# Substitution analysis of a minibinder against a Leptospira RelE family toxin

The target is a type II toxin-antitoxin system RelE family toxin from Leptospira.

Target sequence: MSNHRFSIINEDIVEKVIKNYSKPDKTQIKNTIDELKKNGINHAQVEPLTGAFTGAYRMKSGNYRIMFMIDQSSNKIKLLKIGPRENFYKRR

Starting binder sequence: RPPMSKARRERLMAEIRAARKRFEAAEGQEISVSDFIIQLIIAKETGRIPKTPAQEVVAETRKKFSVLDLFELVGVAMAEEQ

Modelled complex:
Amino acid sequence: MSNHRFSIINEDIVEKVIKNYSKPDKTQIKNTIDELKKNGINHAQVEPLTGAFTGAYRMKSGNYRIMFMIDQSSNKIKLLKIGPRENFYKRR
Amino acid sequence: RPPMSKARRERLMAEIRAARKRFEAAEGQEISVSDFIIQLIIAKETGRIPKTPAQEVVAETRKKFSVLDLFELVGVAMAEEQ
Repeated sequence: MSNHRFSIINEDIVEKVIKNYSKPDKTQIKNTIDELKKNGINHAQVEPLTGAFTGAYRMKSGNYRIMFMIDQSSNKIKLLKIGPRENFYKRR
Repeated sequence: RPPMSKARRERLMAEIRAARKRFEAAEGQEISVSDFIIQLIIAKETGRIPKTPAQEVVAETRKKFSVLDLFELVGVAMAEEQ
């Protein structure tokens, strides 16, 4: 029985984005995705974003970050970005 | 939901790239295709009121796309930017 409270409606982008990551990095990100589905924003690694990204959240995943939006009334998560922490918030 | 056809994806991405160029001209800074689509998604989901010419490009461009299409396109853009 899964204890996932949330579903990610576009989860297929994870494999597409991390295709060329190392095996340890893929495992790290997949574990974080699982934690996100269990906890939503109720997690120490999750923070709301501000400025240009107000309305979204980020979750830390080792040297990576995951940006997402969440609808708590429907328990749906939509992923926006997955990538290294370096330059994660730069728009260039 | 039905998958976006290759032809429709290519047409929508061409529109995205054209709007991105207008955003970059107004902003005075480059933005990746994926980050530009993220701006469209946030503006569409939050109803942000534009305060700059670059934000006005976002506000006009978001009207041309459904949010579901934008989420598919951001995935395509991120994968291509590897």

All structures and effects on binding described here are computed from predictions of the complex, and none has been measured.

## 1. Arg48Ile

If the binder acquires Arg48Ile, the complex is predicted to be about as stable as that of the starting design, which serves as the initial reference. Arg48 lies in a binder loop and donates a hydrogen bond to the backbone of target Ala52. The isoleucine side chain cannot form this bond and finds no persistent contact in its place, which suggests that the bond contributes little. The reference is unchanged.

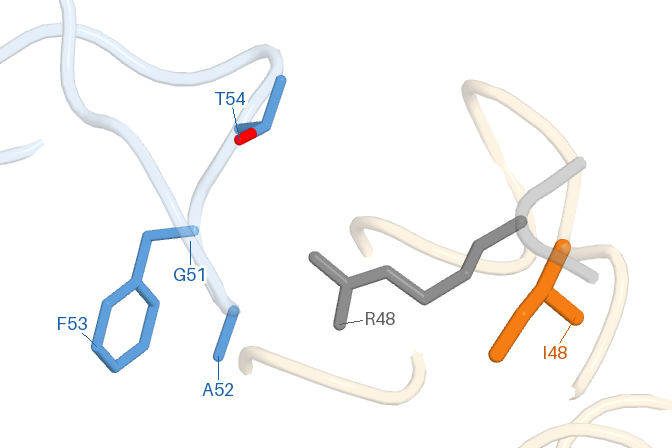
Arg48Ile near target Gly51, Ala52, Phe53 and Thr54, with the old side chain in gray, the new one in orange and target residues in blue. In every panel, a dashed line is a polar contact in that particular model; a bond that most other predictions lack is treated as absent in the text.

## 2. Arg48Val

Incorporating Arg48Val is not expected to alter affinity appreciably. Valine also gives up the hydrogen bond to target Ala52 and makes no lasting contact. With both branched hydrophobic residues tolerated, this loop position appears to need neither the charge nor the reach of arginine. The substitution is not carried forward.

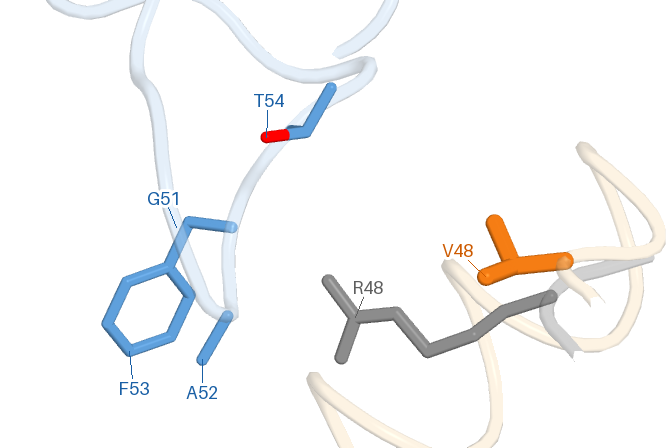
Arg48Val beside the target loop from Gly51 to Thr54.

## 3. Gln82Tyr

Against the reference, the Gln82Tyr mutant is predicted to bind less well. Gln82, the binder's C-terminal residue, rests against target Val17 and Tyr21, whereas tyrosine holds no consistent contact with the target. Although an aromatic ring could in principle suit these neighbors, the slimmer, more flexible glutamine seems easier to accommodate here. Gln82 is retained.

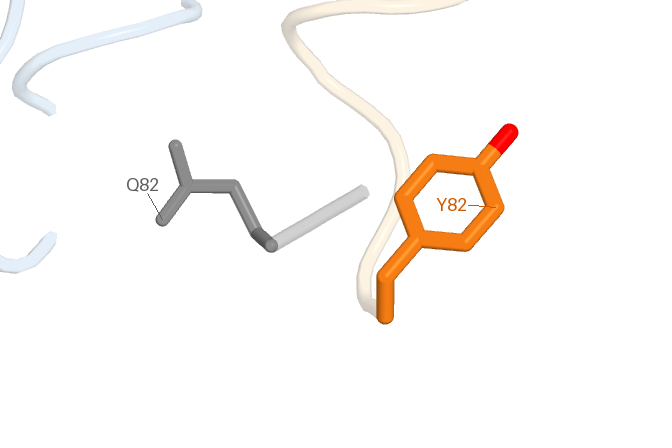
Gln82Tyr, with the previous binder superimposed on the new pose and no target residue near enough to be drawn.

## 4. Gln39Met

Introduced into the binder, Gln39Met leaves the computed affinity essentially conserved. Gln39, in binder helix 2, only grazes target Ala52 and Phe53, and the more hydrophobic methionine settles against both. Binder Asp35 also gains contact with target Phe53, and binder Ile42 with target Met69.

However, binder Ile31 loses its contact with target Arg91, and binder Arg48 its hydrogen bond to target Ala52. The gains and losses may offset one another, and the reference stays the same.

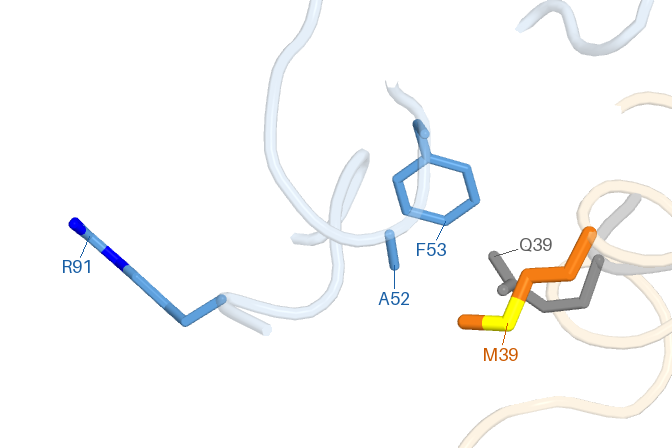
Gln39Met with target Ala52, Phe53 and Arg91.

## 5. Glu30Gln

With Glu30Gln in the binder, the modelled complex is about as stable as before. Glu30, a loop residue, lies against target Arg92, while glutamine makes only marginal contact with target Arg91 and Arg92. The amide preserves the shape of glutamate but removes its charge, so a negative charge here appears dispensable despite the nearby arginines. The substitution is not adopted.

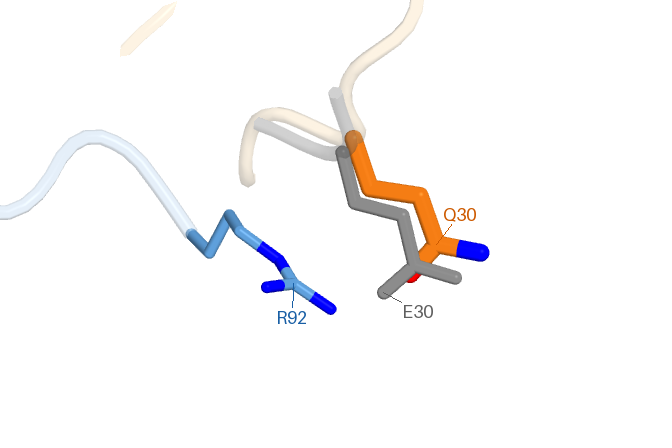
Glu30Gln with target Arg92.

## 6. Ile38Tyr

Incorporating Ile38Tyr is predicted to reduce affinity sharply. From binder helix 2, Ile38 nestles against target Phe53, Leu80 and Lys81. Tyrosine keeps the latter two contacts and adds a hydrogen bond to the Leu80 backbone, but no longer engages Phe53.

The surrounding interface also shifts. Binder Asp35 and Ile42 gain contacts with target Phe53 and Ala56, respectively, while binder Ile41 separates from target Leu80. Target Arg91 loses both its salt bridge with binder Glu27 and its contact with binder Ile31. The ring is probably too bulky for this site, at a cost that the new hydrogen bond cannot repay. Ile38 is retained.

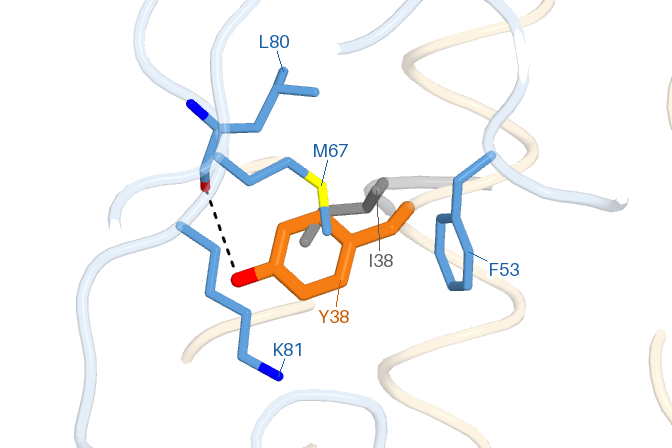
Ile38Tyr among target Phe53, Met67, Leu80 and Lys81.

## 7. Ile31Glu

Relative to the reference, the Ile31Glu mutant is predicted to bind better. Ile31, in a binder loop, leans on target Arg91, whereas glutamate has no persistent partner on the target. Elsewhere, binder Asp35 gains contact with target Phe53, and binder Arg48 loses its hydrogen bond to target Ala52.

These contacts do not readily explain the gain. Glutamate may suit a solvent-facing loop better than isoleucine does, or be attracted at a distance by target Arg91 and Arg92. Ile31Glu is carried forward, and this mutant becomes the reference.

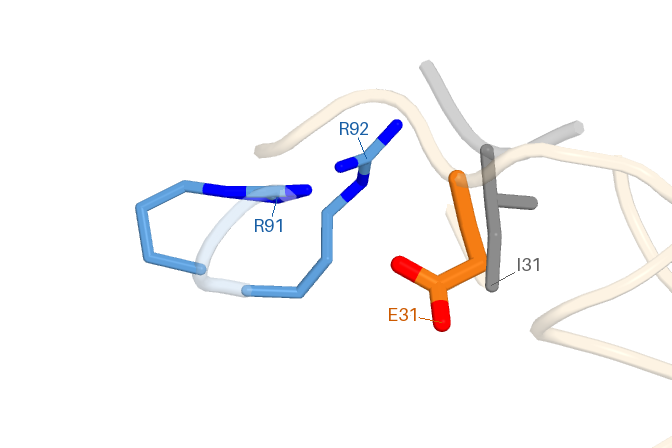
Ile31Glu with target Arg91 and Arg92.

## 8. Glu45Asn

Introduced into the new reference, Glu45Asn severely compromises predicted affinity. Glu45, in binder helix 2, lies against target Met69 and forms a salt bridge with target Lys78. The shorter, neutral asparagine preserves the Met69 contact but not the salt bridge. A new salt bridge between binder Glu31 and target Arg91 does not compensate, suggesting that the pairing with Lys78 is especially valuable. Asparagine's low helix propensity may add to the penalty. Glu45 is retained.

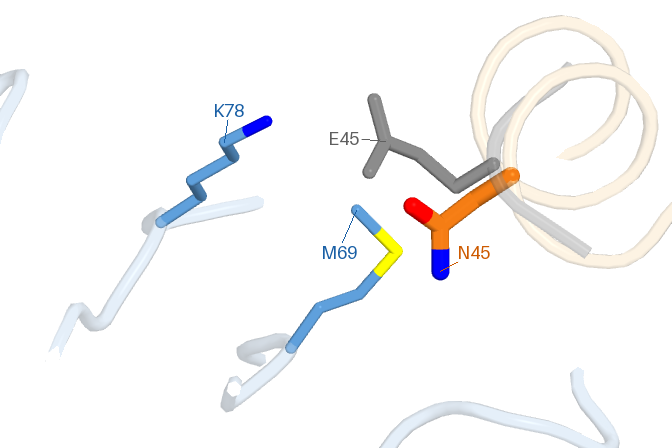
Glu45Asn with target Met69 and Lys78.

## 9. Glu30Tyr

If the binder acquires Glu30Tyr, the complex is expected to be much less stable. In the current reference, Glu30 only brushes target Arg92, and tyrosine is similarly peripheral to target Arg91. Binder Asp35 also loses its contact with target Phe53.

These small changes do not account for so large an effect. Because glutamine is tolerated here in the starting design, the aromatic ring is a likelier cause than the loss of charge, perhaps through an effect on the loop's conformation. The reference is unchanged.

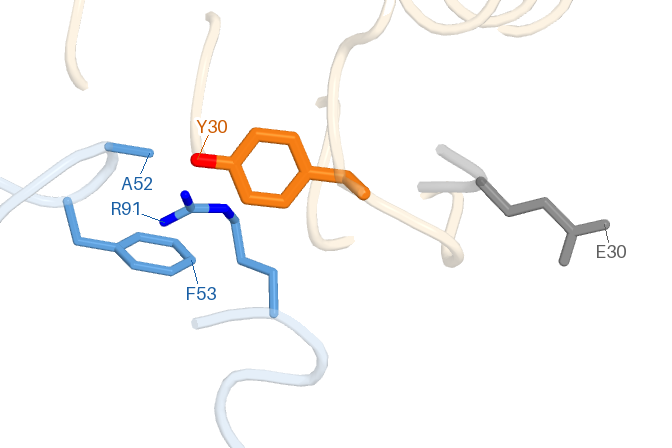
Glu30Tyr with target Ala52, Phe53 and Arg91, the previous binder being superimposed on the new pose.

## 10. Ile42Val

Incorporating Ile42Val lowers the computed affinity. Ile42, in binder helix 2, spans target Phe53 and Leu80, but valine, one carbon smaller, reaches only Phe53. Binder Gln39 gains contact with target Ala52, while binder Asp35 parts from target Phe53. The smaller side chain probably leaves this hydrophobic patch incompletely covered. Ile42 is retained.

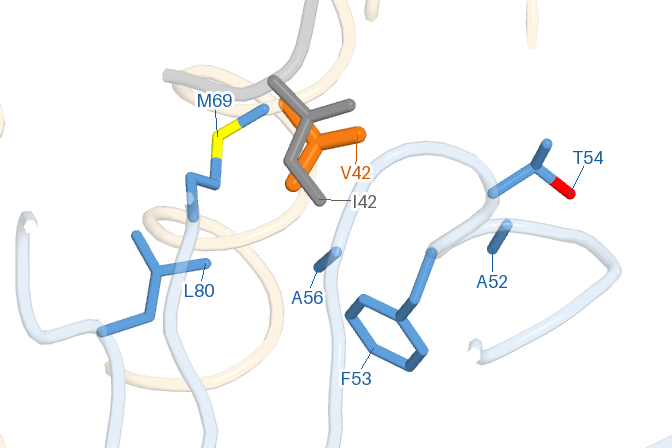
Ile42Val with target residues including Phe53, Met69 and Leu80.

## 11. Thr46Glu

Compared with the reference, the Thr46Glu mutant is predicted to bind far less well. Thr46, in binder helix 2, scarcely reaches target Met69, and the longer glutamate makes fuller contact with it. No contact is lost, so the contacts alone leave the result unexplained. Plausible costs are the partial desolvation of a carboxylate beside a nonpolar methionine and repulsion from the adjacent binder Glu45. The substitution is not adopted.

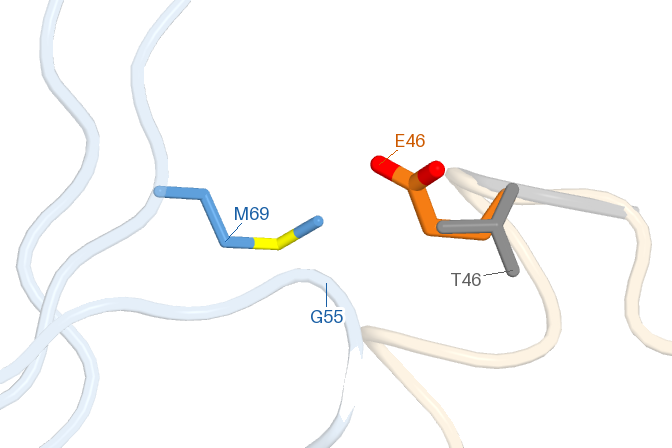
Thr46Glu with target Gly55 and Met69.

## 12. Ala79Glu

Placed in the binder, Ala79Glu gives a predicted affinity close to that of the reference. Ala79, in binder helix 4, is at the limit of contact with target Lys16. Glutamate extends along this lysine without forming a salt bridge, and binder Gln82 ceases to rest against target Val17. Proximity of opposite charges thus appears to bring no net benefit here, and the reference is unchanged.

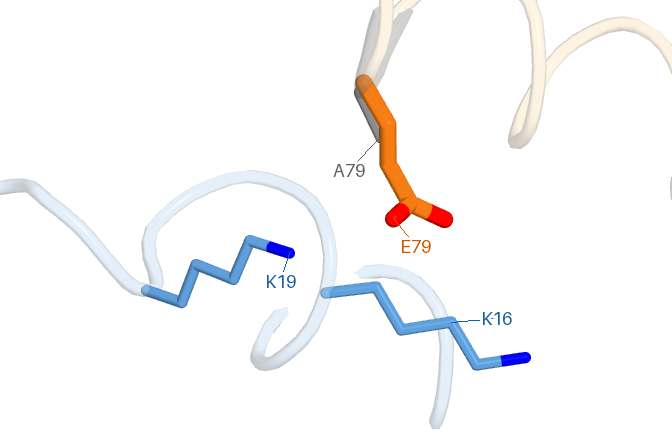
Ala79Glu with target Lys16 and Lys19.

## 13. Ile38Phe

With Ile38Phe in the binder, the modelled complex is much less stable. Phenylalanine keeps the contacts of isoleucine with target Phe53, Leu80 and Lys81 and also reaches target Met67. Binder Gln39 and Ile42 gain contacts with target Ala52 and Ala56, respectively. However, binder Ile41 loses target Leu80, and binder Met78 loses both target Ile13 and Leu80.

Both aromatic substitutions at position 38 detach Ile41 from the target, which points to ring bulk, more than the tyrosine hydroxyl, as the shared problem. A large side chain here may hold its neighbors away from the surface. Ile38 is retained.

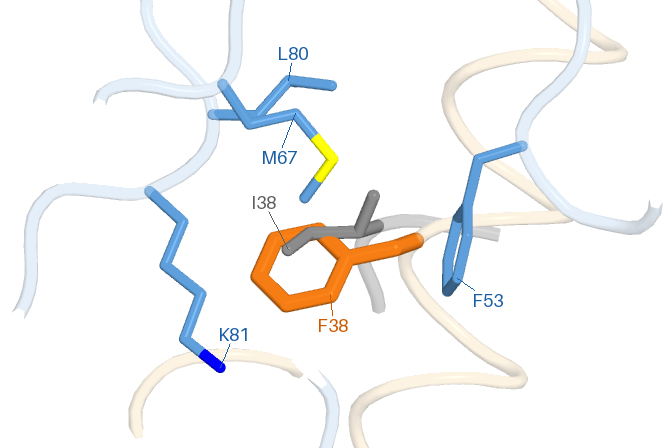
Ile38Phe among target Phe53, Met67, Leu80 and Lys81.

## 14. Phe71Leu

Incorporating Phe71Leu is predicted to raise affinity. Phe71, in binder helix 4, sits against target Lys78 and Leu80. Leucine keeps Lys78 but exchanges Leu80 for target Ile9 and Asn10. Binder Val67 also comes into contact with target Lys78, while binder Gln82 loses a hydrogen bond to target Tyr21.

The smaller aliphatic side chain may let helix 4 seat more closely while keeping the site hydrophobic. The double mutant Ile31Glu/Phe71Leu becomes the reference.

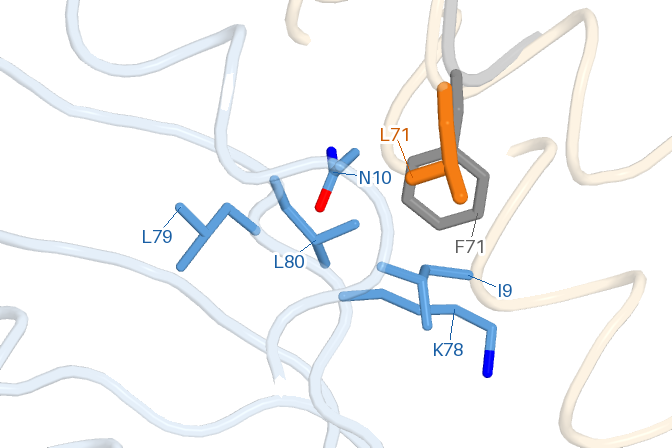
Phe71Leu with target Ile9, Asn10, Lys78, Leu79 and Leu80.

## 15. Glu27Asp

The Glu27Asp mutant and the reference are roughly equivalent in predicted binding. Glu27, in binder helix 1, forms a salt bridge with target Arg91 in the starting design but has no sustained target contact in the current reference. Aspartate has none either, so shortening the side chain while keeping its charge presumably disturbs little. The substitution is not carried forward.

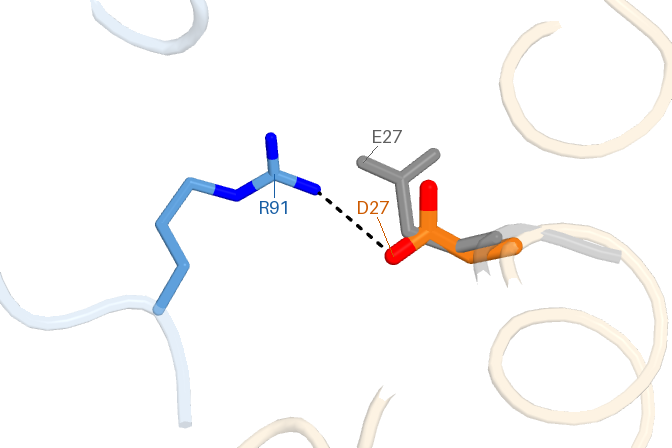
Glu27Asp with target Arg91.

## 16. Ile42Trp

Introduced into the binder, Ile42Trp compromises the computed affinity. In this reference, Ile42 contacts target Phe53, Met69 and Leu80. Tryptophan keeps Phe53 and Met69 and donates a hydrogen bond to the backbone of target Thr54, but gives up Leu80. In helix 4, binder Ala79 gains contact with target Lys16, and binder Met78 loses target Ile13.

Both the smaller valine and the larger tryptophan forfeit Leu80, suggesting that position 42 depends on a close match of shape. Ile42 is retained.

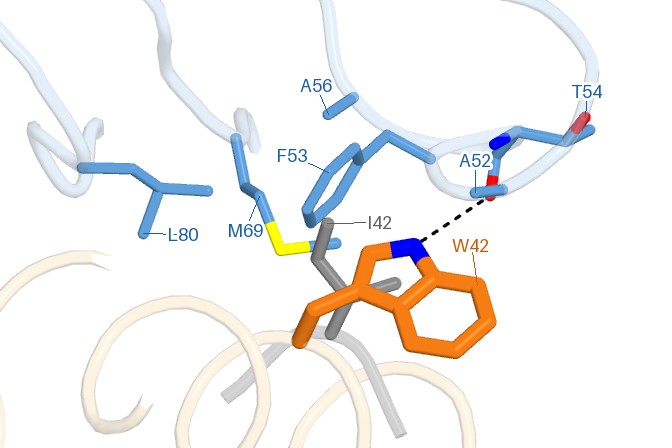
Ile42Trp with target residues including Phe53, Thr54, Met69 and Leu80.

## Final design and preferences of the target

The best design overall is Ile31Glu/Phe71Leu. It is predicted to bind far better than the starting design, and its interface is modelled with confidence.

Final binder sequence: RPPMSKARRERLMAEIRAARKRFEAAEGQEESVSDFIIQLIIAKETGRIPKTPAQEVVAETRKKFSVLDLLELVGVAMAEEQ

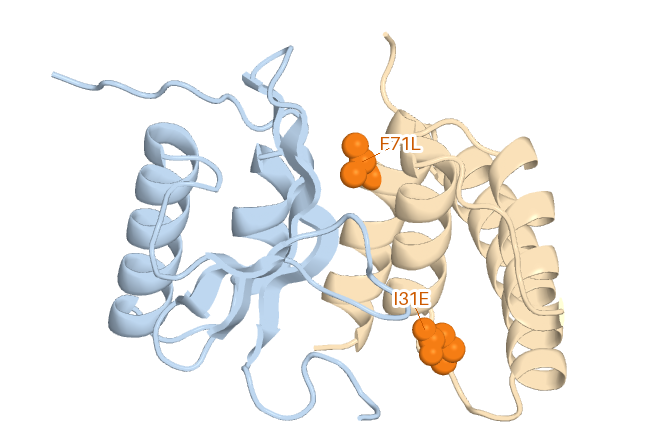
The final complex, with the target in pale blue, the binder in pale orange and the Ile31Glu/Phe71Leu side chains as orange spheres.

The predictions favor a hydrophobic center of medium-sized aliphatic side chains, flanked by acidic residues. On binder helix 2, Ile38, Ile41 and Ile42 together cover target Phe53, Met67, Met69 and Leu80. On either side, binder Asp35 pairs with target Lys81 and binder Glu45 with target Lys78. From helix 4, binder Val67 and Leu71 also meet Lys78, with Leu71 extending to target Ile9 and Asn10. Binder Met78 covers target Ile13, Val17 and Lys81, and the terminal Gln82 hydrogen-bonds to the backbone of target Val17. The roles of binder Asp35, Ile41, Val67 and Met78 rest on modelled contacts alone, since none is substituted.

Among the residues compared, the predictions favor isoleucine at binder positions 38 and 42, glutamate at 31 and 45, leucine at 71 and glutamine at 82. Positions 27, 39, 48 and 79 tolerate the substitutions examined without clear benefit. The predictions argue against aromatic residues at 30, 38, 42, 71 and 82, a shorter side chain at 42, loss of the salt bridge at 45, and glutamate at 46. They favor preserving the close fit around target Leu80 and the charge pair at target Lys78 over adding contacts or hydrogen bonds through greater bulk.